# Side-chain replacements in a minibinder against LSm6

The target is U6 snRNA-associated Sm-like protein LSm6.

Target sequence: MSSAPPSRKEALTSFIQQIHGRPVVVKLNSGVDYRGVLACLDGYMNIALEQTEEYVNGQLKNKYGDAFIRGNNVLYISTQKRKL

Starting binder sequence: SNAYKIYPILLFIYEEEDGSFLFLVLPADESEEGFALFYAKTKEKAEELIKKFEELYEEEKSFDEYIEEMKKILQ

A model of the two together, with the target as the first chain:
Amino acid sequence: MSSAPPSRKEALTSFIQQIHGRPVVVKLNSGVDYRGVLACLDGYMNIALEQTEEYVNGQLKNKYGDAFIRGNNVLYISTQKRKL
Amino acid sequence: SNAYKIYPILLFIYEEEDGSFLFLVLPADESEEGFALFYAKTKEKAEELIKKFEELYEEEKSFDEYIEEMKKILQ
Repeated sequence: MSSAPPSRKEALTSFIQQIHGRPVVVKLNSGVDYRGVLACLDGYMNIALEQTEEYVNGQLKNKYGDAFIRGNNVLYISTQKRKL
Repeated sequence: SNAYKIYPILLFIYEEEDGSFLFLVLPADESEEGFALFYAKTKEKAEELIKKFEELYEEEKSFDEYIEEMKKILQ
């Protein structure tokens, strides 16, 4: 808890730090999905993932170890939920 | 900040220096885990997202349903 309310950017930065290590889905403008463990995310949506899998139309197309995704290609990032 | 409670979500909107917008969406129920970050490169796209959030405000949808609807807007 801080002694004063954080600024808008400080709150976003704190949240970004809290989600380190979570499994995520990253959707690119191209429509491609990357699934992986979030290793780094900055305020420009530049993303480093570990254990990365590339999906196209719901189908696994490639596996990468560590991957870097430039923020300008990112549409959204969300929690990877297990599907049954 | 620009936070507003819209059951079942908390919506935070951040305008960046380059004119882009980040939308942070969290479950309003603190016992739920999950998040989505949406990136709108232009004001026009950001306004589309805001309009959709306003439309969904009146509906009884779960956090997951909200997020899936919002993802469709960006596609």

Every structure and every effect on binding described here is computed, not measured.

1. For E to D at position 33 and K to Q at position 71 of the binder, predicted binding is far lower than for the starting design. Binder K71 rests against target Y76 and hydrogen-bonds to target S78, while binder E33 has no steady partner. Losing the lysine is the likelier cause, but the mutant cannot be placed reliably on the target.

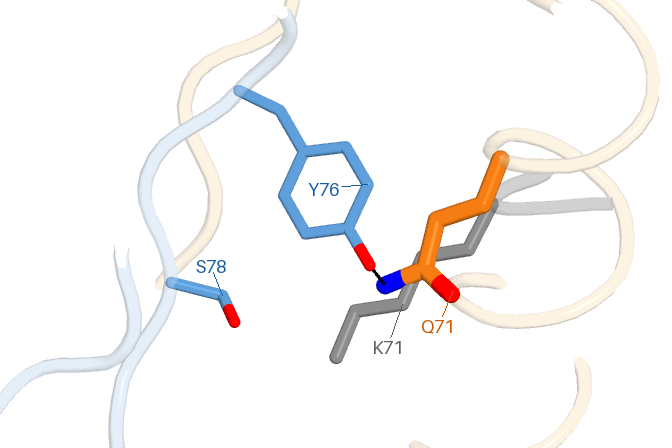
K to Q at position 71 near target Y76 and S78, with the old side chain gray, the new one orange and target residues blue. Only one of the repeated predictions is pictured each time, with dashes for its possible hydrogen bonds; a bond that most other predictions lack is treated as absent in the text.

2. Next come N to K at position 2 and Y to T at position 14, and the prediction is unfavorable. Of the two, only binder Y14 has steady contacts, with target R8 and L12. Threonine may cover that patch poorly, although we have no trustworthy pose to check.

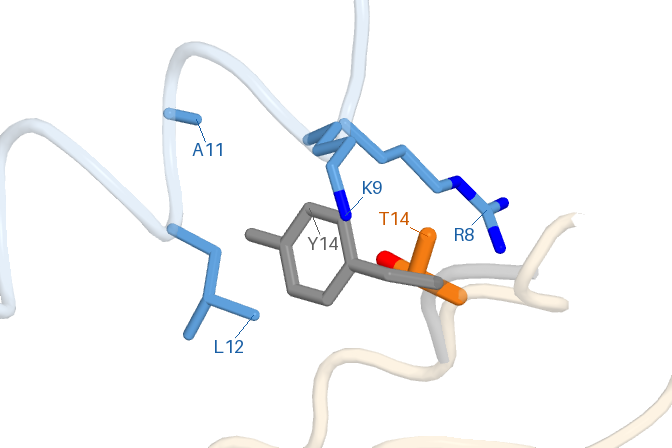
Y to T at position 14, near target R8, K9, A11 and L12.

3. Under F to M at position 35 and L to V at position 37, predicted binding is worse. Both belong to the binder's fourth strand, which pairs with the target backbone at T79 and I77. The F35 ring nestles among target F15, I19, V24, I77 and S78, and binder L37 meets target M45. Either replacement could loosen this packing; the new arrangement is uncertain.

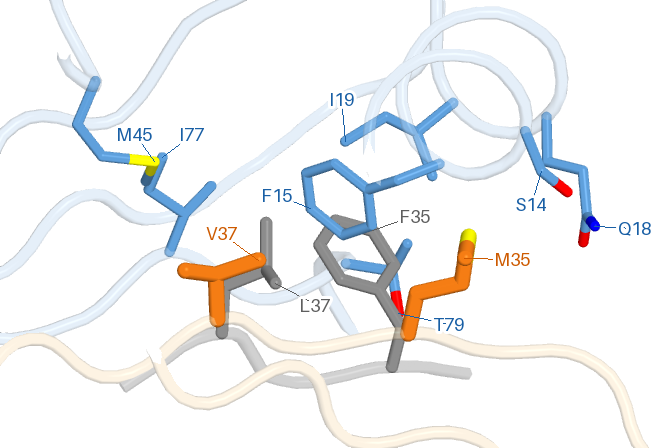
F to M at position 35 and L to V at position 37, near target F15, I19, M45 and I77.

4. F to L at position 35 with K to Y at position 71 probably impairs binding severely, and the prediction settles on no clear pose. Leucine is hydrophobic but lacks the broad ring that lies against target F15 and I19. Tyrosine, stiffer than lysine, may also fit poorly beside target Y76 and S78.

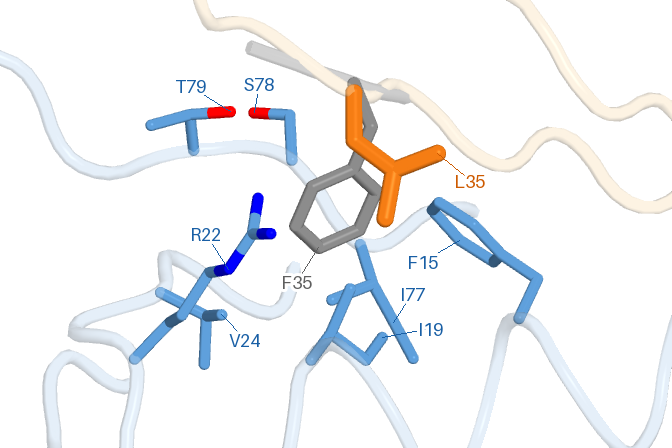
F to L at position 35, overlaid on the earlier design's pose, near target F15, I19 and V24.

5. With F to M at position 35 and K to Y at position 71, the modelled association seems to deteriorate sharply, again without a dependable pose. A flexible methionine aimed at the target's F15 and I19 does not rescue this pairing, and we cannot divide the blame between the two positions.

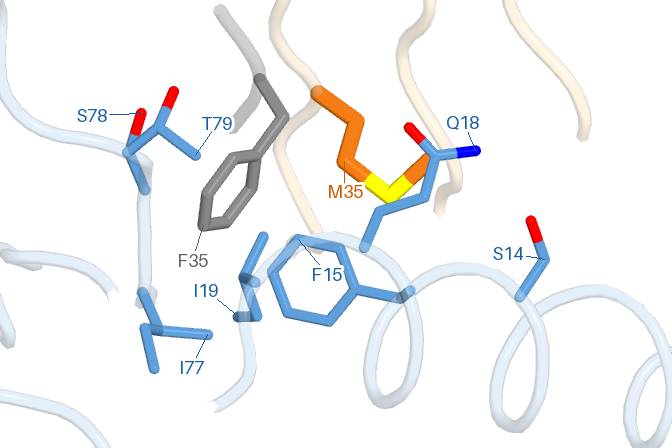
F to M at position 35, near target F15, Q18 and I19.

6. If we apply E to Y at position 16 and A to K at position 36, binding is expected to go down. Tyrosine cannot keep the salt bridge from binder E16 to target K9, and lysine brings length and charge where binder A36 only grazes target I77 and S78. With the mutant's placement unresolved, either could matter.

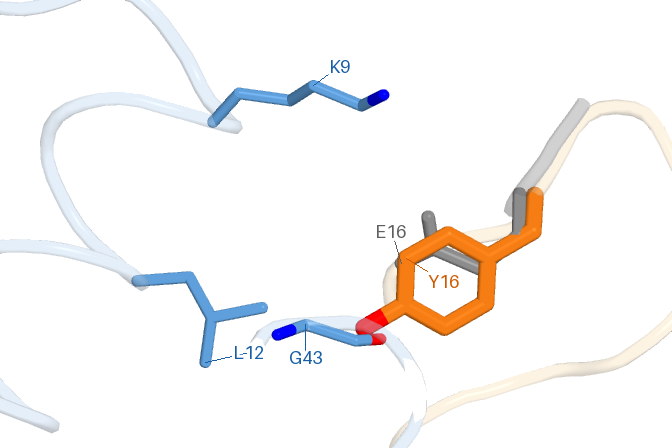
E to Y at position 16, overlaid on the earlier design's pose, near target K9, L12 and G43.

7. For L to Y at position 22 and F to M at position 35, predicted binding is steady. Binder Y22 keeps the contact with target M45 and adds a hydrogen bond to the target's G43 backbone. Binder M35 holds target F15 and I19 and gains Q18, but loses V24, I77 and S78. Elsewhere, binder F12 and Y14 pick up target P6, while contacts with target L12 and F15 thin out. Gains and losses appear to cancel, and we keep the starting design.

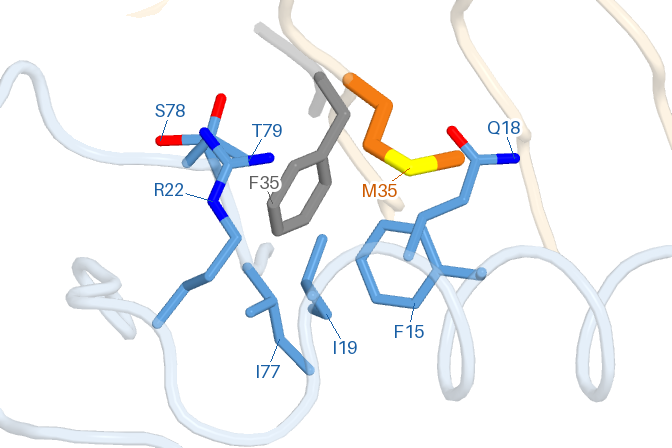
F to M at position 35, near target F15, Q18, I19 and T79.

8. We now evaluate S to E at position 1 with Y to D at position 14, and the prediction is neutral. Binder E1 forms a backbone hydrogen bond to target R8, which serine only brushed. Binder D14 keeps target L12 and trades R8 for K9. Acidic residues plausibly suit this basic patch, offsetting the lost ring, but neither is carried forward.

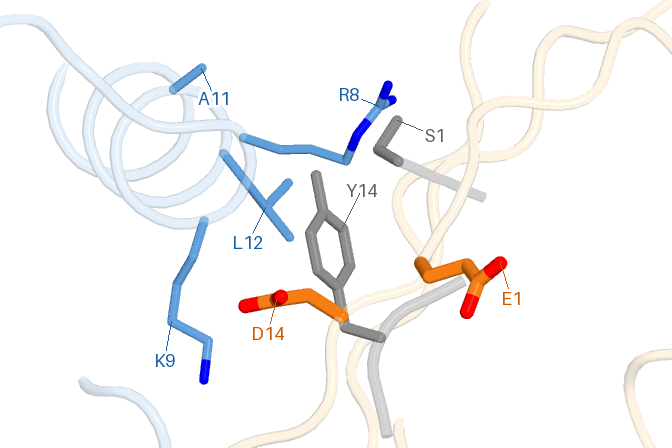
Y to D at position 14 and S to E at position 1, near target R8, K9 and L12.

9. Under E to I at position 16 and F to S at position 35, computed binding is worse, and no convincing complex emerges. Isoleucine cannot form a salt bridge with target K9, and small, polar serine probably leaves the hydrophobic patch around target F15, I19 and V24 uncovered.

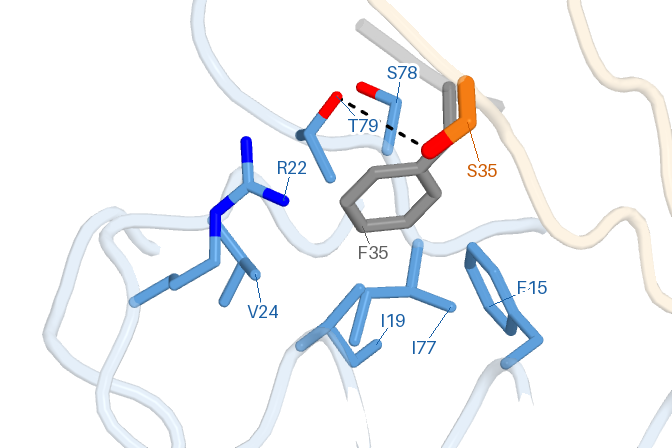
F to S at position 35, near target F15, I19, V24 and I77.

10. A to V at position 36 with E to D at position 65 is predicted to improve binding. Where alanine scarcely reached target I77 and S78, binder V36 leans on target Y76. Binder position 65 has no steady contact in either form, so valine, a hydrophobic residue well suited to strands, is the likelier contributor. The backbone of binder E33 also gains a hydrogen bond to target K81, though binder L74 leaves target L75. This becomes the best design so far.

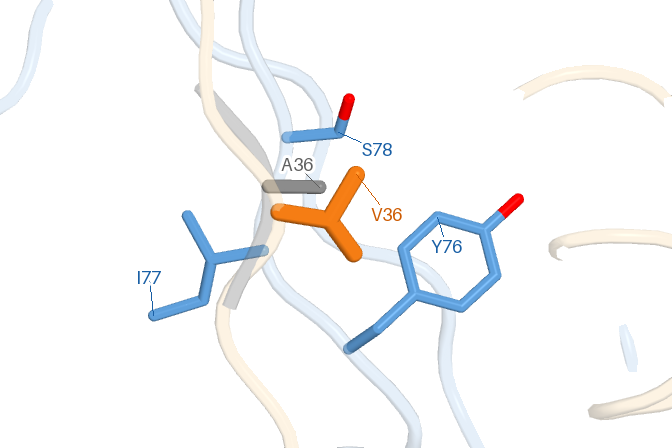
A to V at position 36, near target Y76, I77 and S78.

11. With F to E at position 12 and E to S at position 16, the modelled association seems to improve. In the best design so far, neither old residue has a steady partner: the salt bridge from binder E16 has already lapsed. Binder E12 now just brushes target R8, and binder S16 target G43. Binder L74 regains target L75, while binder F35 loses target V24. Attraction to the arginine may help, but these contacts explain little. We keep both replacements.

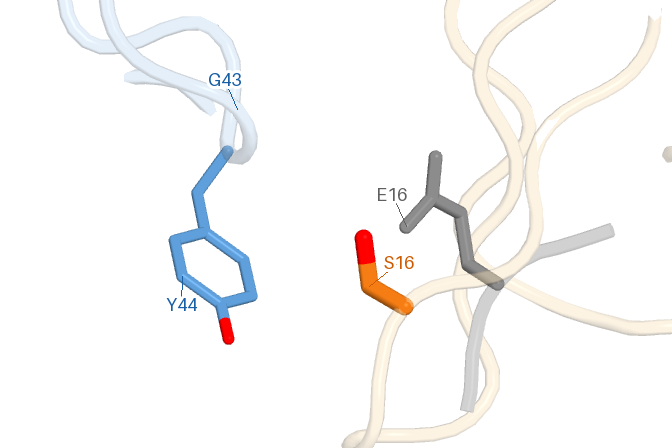
E to S at position 16, near target G43 and Y44.

12. If we add I to Y at position 6 and L to Y at position 22, binding is expected to drop steeply. Binder L22 now fits against target G43 and M45, whereas binder I6 has no lasting contact. Tyrosine 22 was tolerated in mutant 7, in different company, and without a reliable pose the cause stays open.

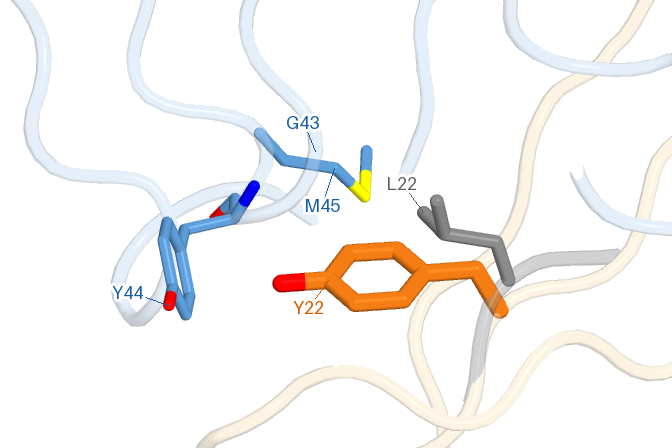
L to Y at position 22, near target G43, Y44 and M45.

13. For P to E at position 8 and Y to I at position 14, predicted binding is far lower. Binder Y14 lies against target L12, and binder P8 sits in a loop with no steady partner. Branched isoleucine may fit badly, or losing proline may loosen the loop; the complex is too uncertain to tell.

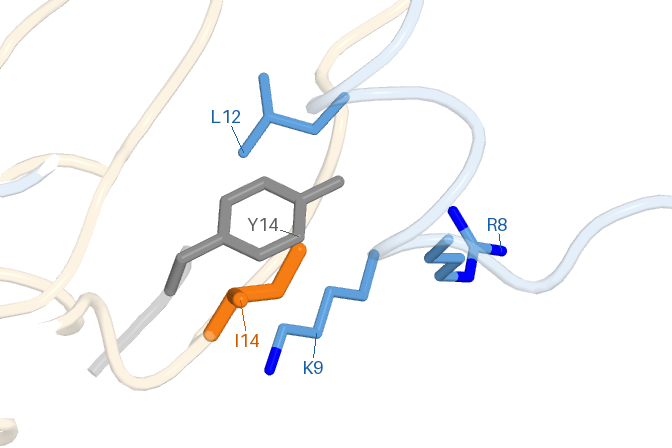
Y to I at position 14, near target R8, K9 and L12.

14. Pairing P to E at position 8 with L to Y at position 22 draws an unfavorable prediction. Binder position 8 still makes no steady contact. Binder Y22 keeps target M45 but exchanges G43 for L12, without the hydrogen bond seen in mutant 7. Leucine may fit better here, though the loop replacement could also be responsible.

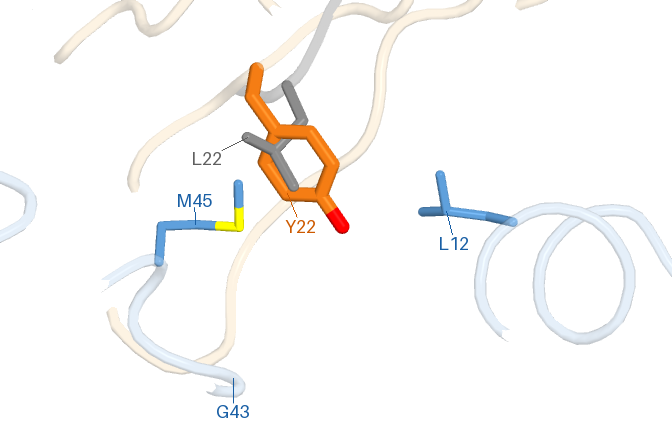
L to Y at position 22, near target L12, G43 and M45.

15. Under Y to P at position 39 and D to E at position 64, predicted binding is better. Binder P39 keeps target M45 but gives up Y44, G71 and the backbone hydrogen bond with L75; proline has no amide hydrogen to donate. Binder E64 preserves the salt bridge to target K81. Meanwhile binder F35 recovers target V24, and binder L74 meets target Y76. Better seating elsewhere may outweigh the local losses, and this becomes the best design so far.

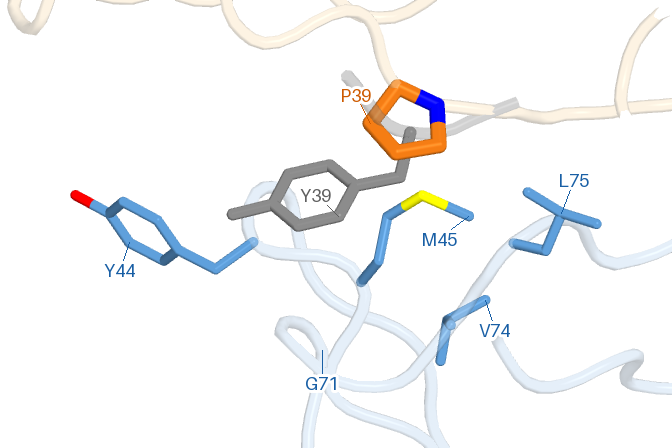
Y to P at position 39, near target Y44, M45, G71 and L75.

16. G to D at position 34 with P to I at position 39 is predicted to impair binding. Glycine only skimmed target T79; binder D34 hydrogen-bonds to it and forms a salt bridge with target R82. Binder I39 adds packing with target V74 and L75 and restores the backbone bond. However, binder L26 loses target F15, and binder F35 loses target V24 and a hydrogen bond to S78. Those losses may count for more than the gains.

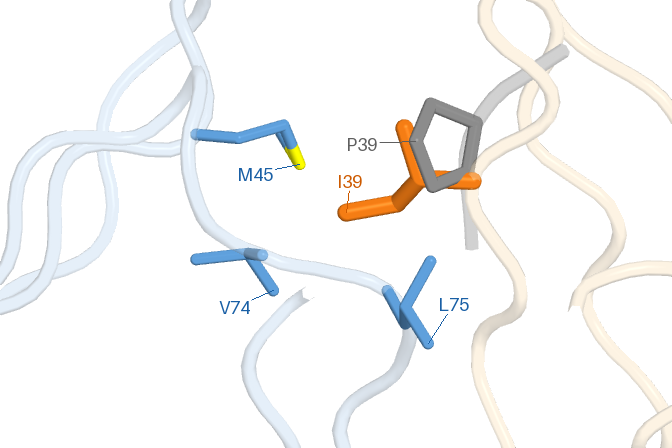
P to I at position 39, near target M45, V74 and L75.

17. With F to M at position 35 and Y to K at position 57, the modelled association seems to deteriorate greatly. Binder M35 retains target F15, I19 and T79 but no longer reaches V24, I77 or S78. In the binder's second helix, K71 loses its hydrogen bond to target S78, and L74 parts from target Y76. The missing ring is a plausible cause, although binder position 57, without steady target contacts, could act through the fold.

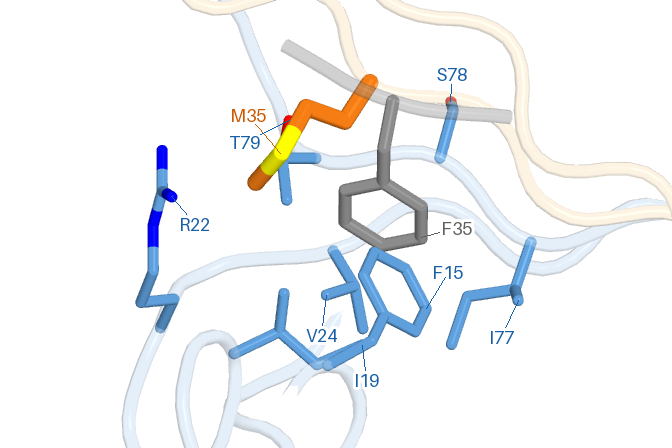
F to M at position 35, near target F15, I19, V24 and T79.

18. If we apply G to D at position 34 and F to L at position 63, binding is expected to fall a long way. Binder D34 engages target T79 and K81, and binder E17 gains a salt bridge to target K9. Yet binder F35 and K71 both lose hydrogen bonds to target S78, and binder L74 leaves target Y76. Glycine's flexibility may help seat the neighboring strand, or binder F63, which has no steady target contact, may brace the helix.

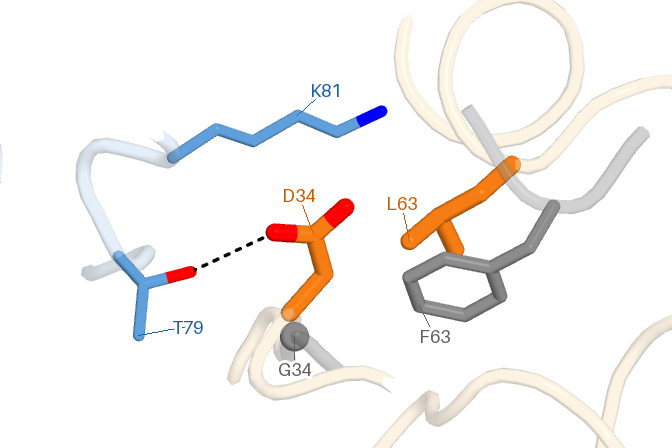
G to D at position 34 and F to L at position 63, with target T79 and K81.

The best design overall is mutant 15, predicted to bind far better than the start. It carries E12, S16, V36, P39, E64 and D65, which arrived in pairs, so none earns the credit alone.

Final binder sequence: SNAYKIYPILLEIYESEDGSFLFLVLPADESEEGFVLFPAKTKEKAEELIKKFEELYEEEKSFEDYIEEMKKILQ

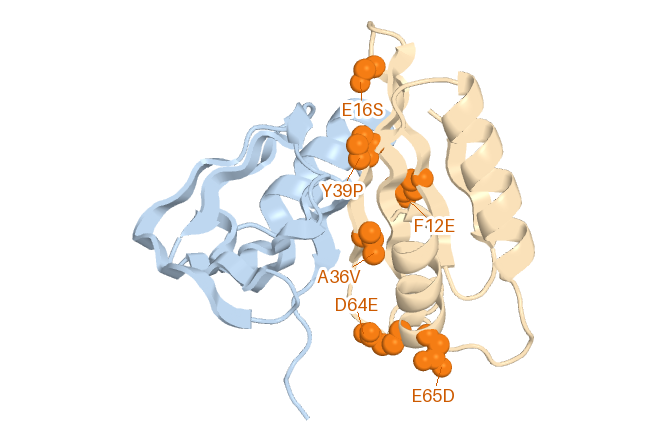
The final complex, with the target pale blue, the binder pale orange and side chains that differ from the start as orange spheres.

So what does LSm6 want from a binder? The predictions favor a strand that pairs with the target backbone at I77 and T79 and carries hydrophobic side chains: phenylalanine at 35 against target F15, I19 and V24, valine at 36 and phenylalanine at 38 against target Y76, and leucine at 37 and proline at 39 against target M45.

Around that strand, they favor binder leucines at 22, 24 and 26 covering target M45 and F15, and tyrosine at 14 beside target R8 and L12, though aspartate is tolerated there alongside binder E1. From the helix, they favor acidic residues at 64 and 68 for target K81, lysine at 71 for target Y76 and S78, and leucine at 74 for target Y76.

Judging from paired replacements, the predictions argue against giving up binder F35 or K71, or putting aspartate in place of G34. Extra contacts at the edges bring no predicted gain when the hold on the target's hydrophobic patch and strand slips.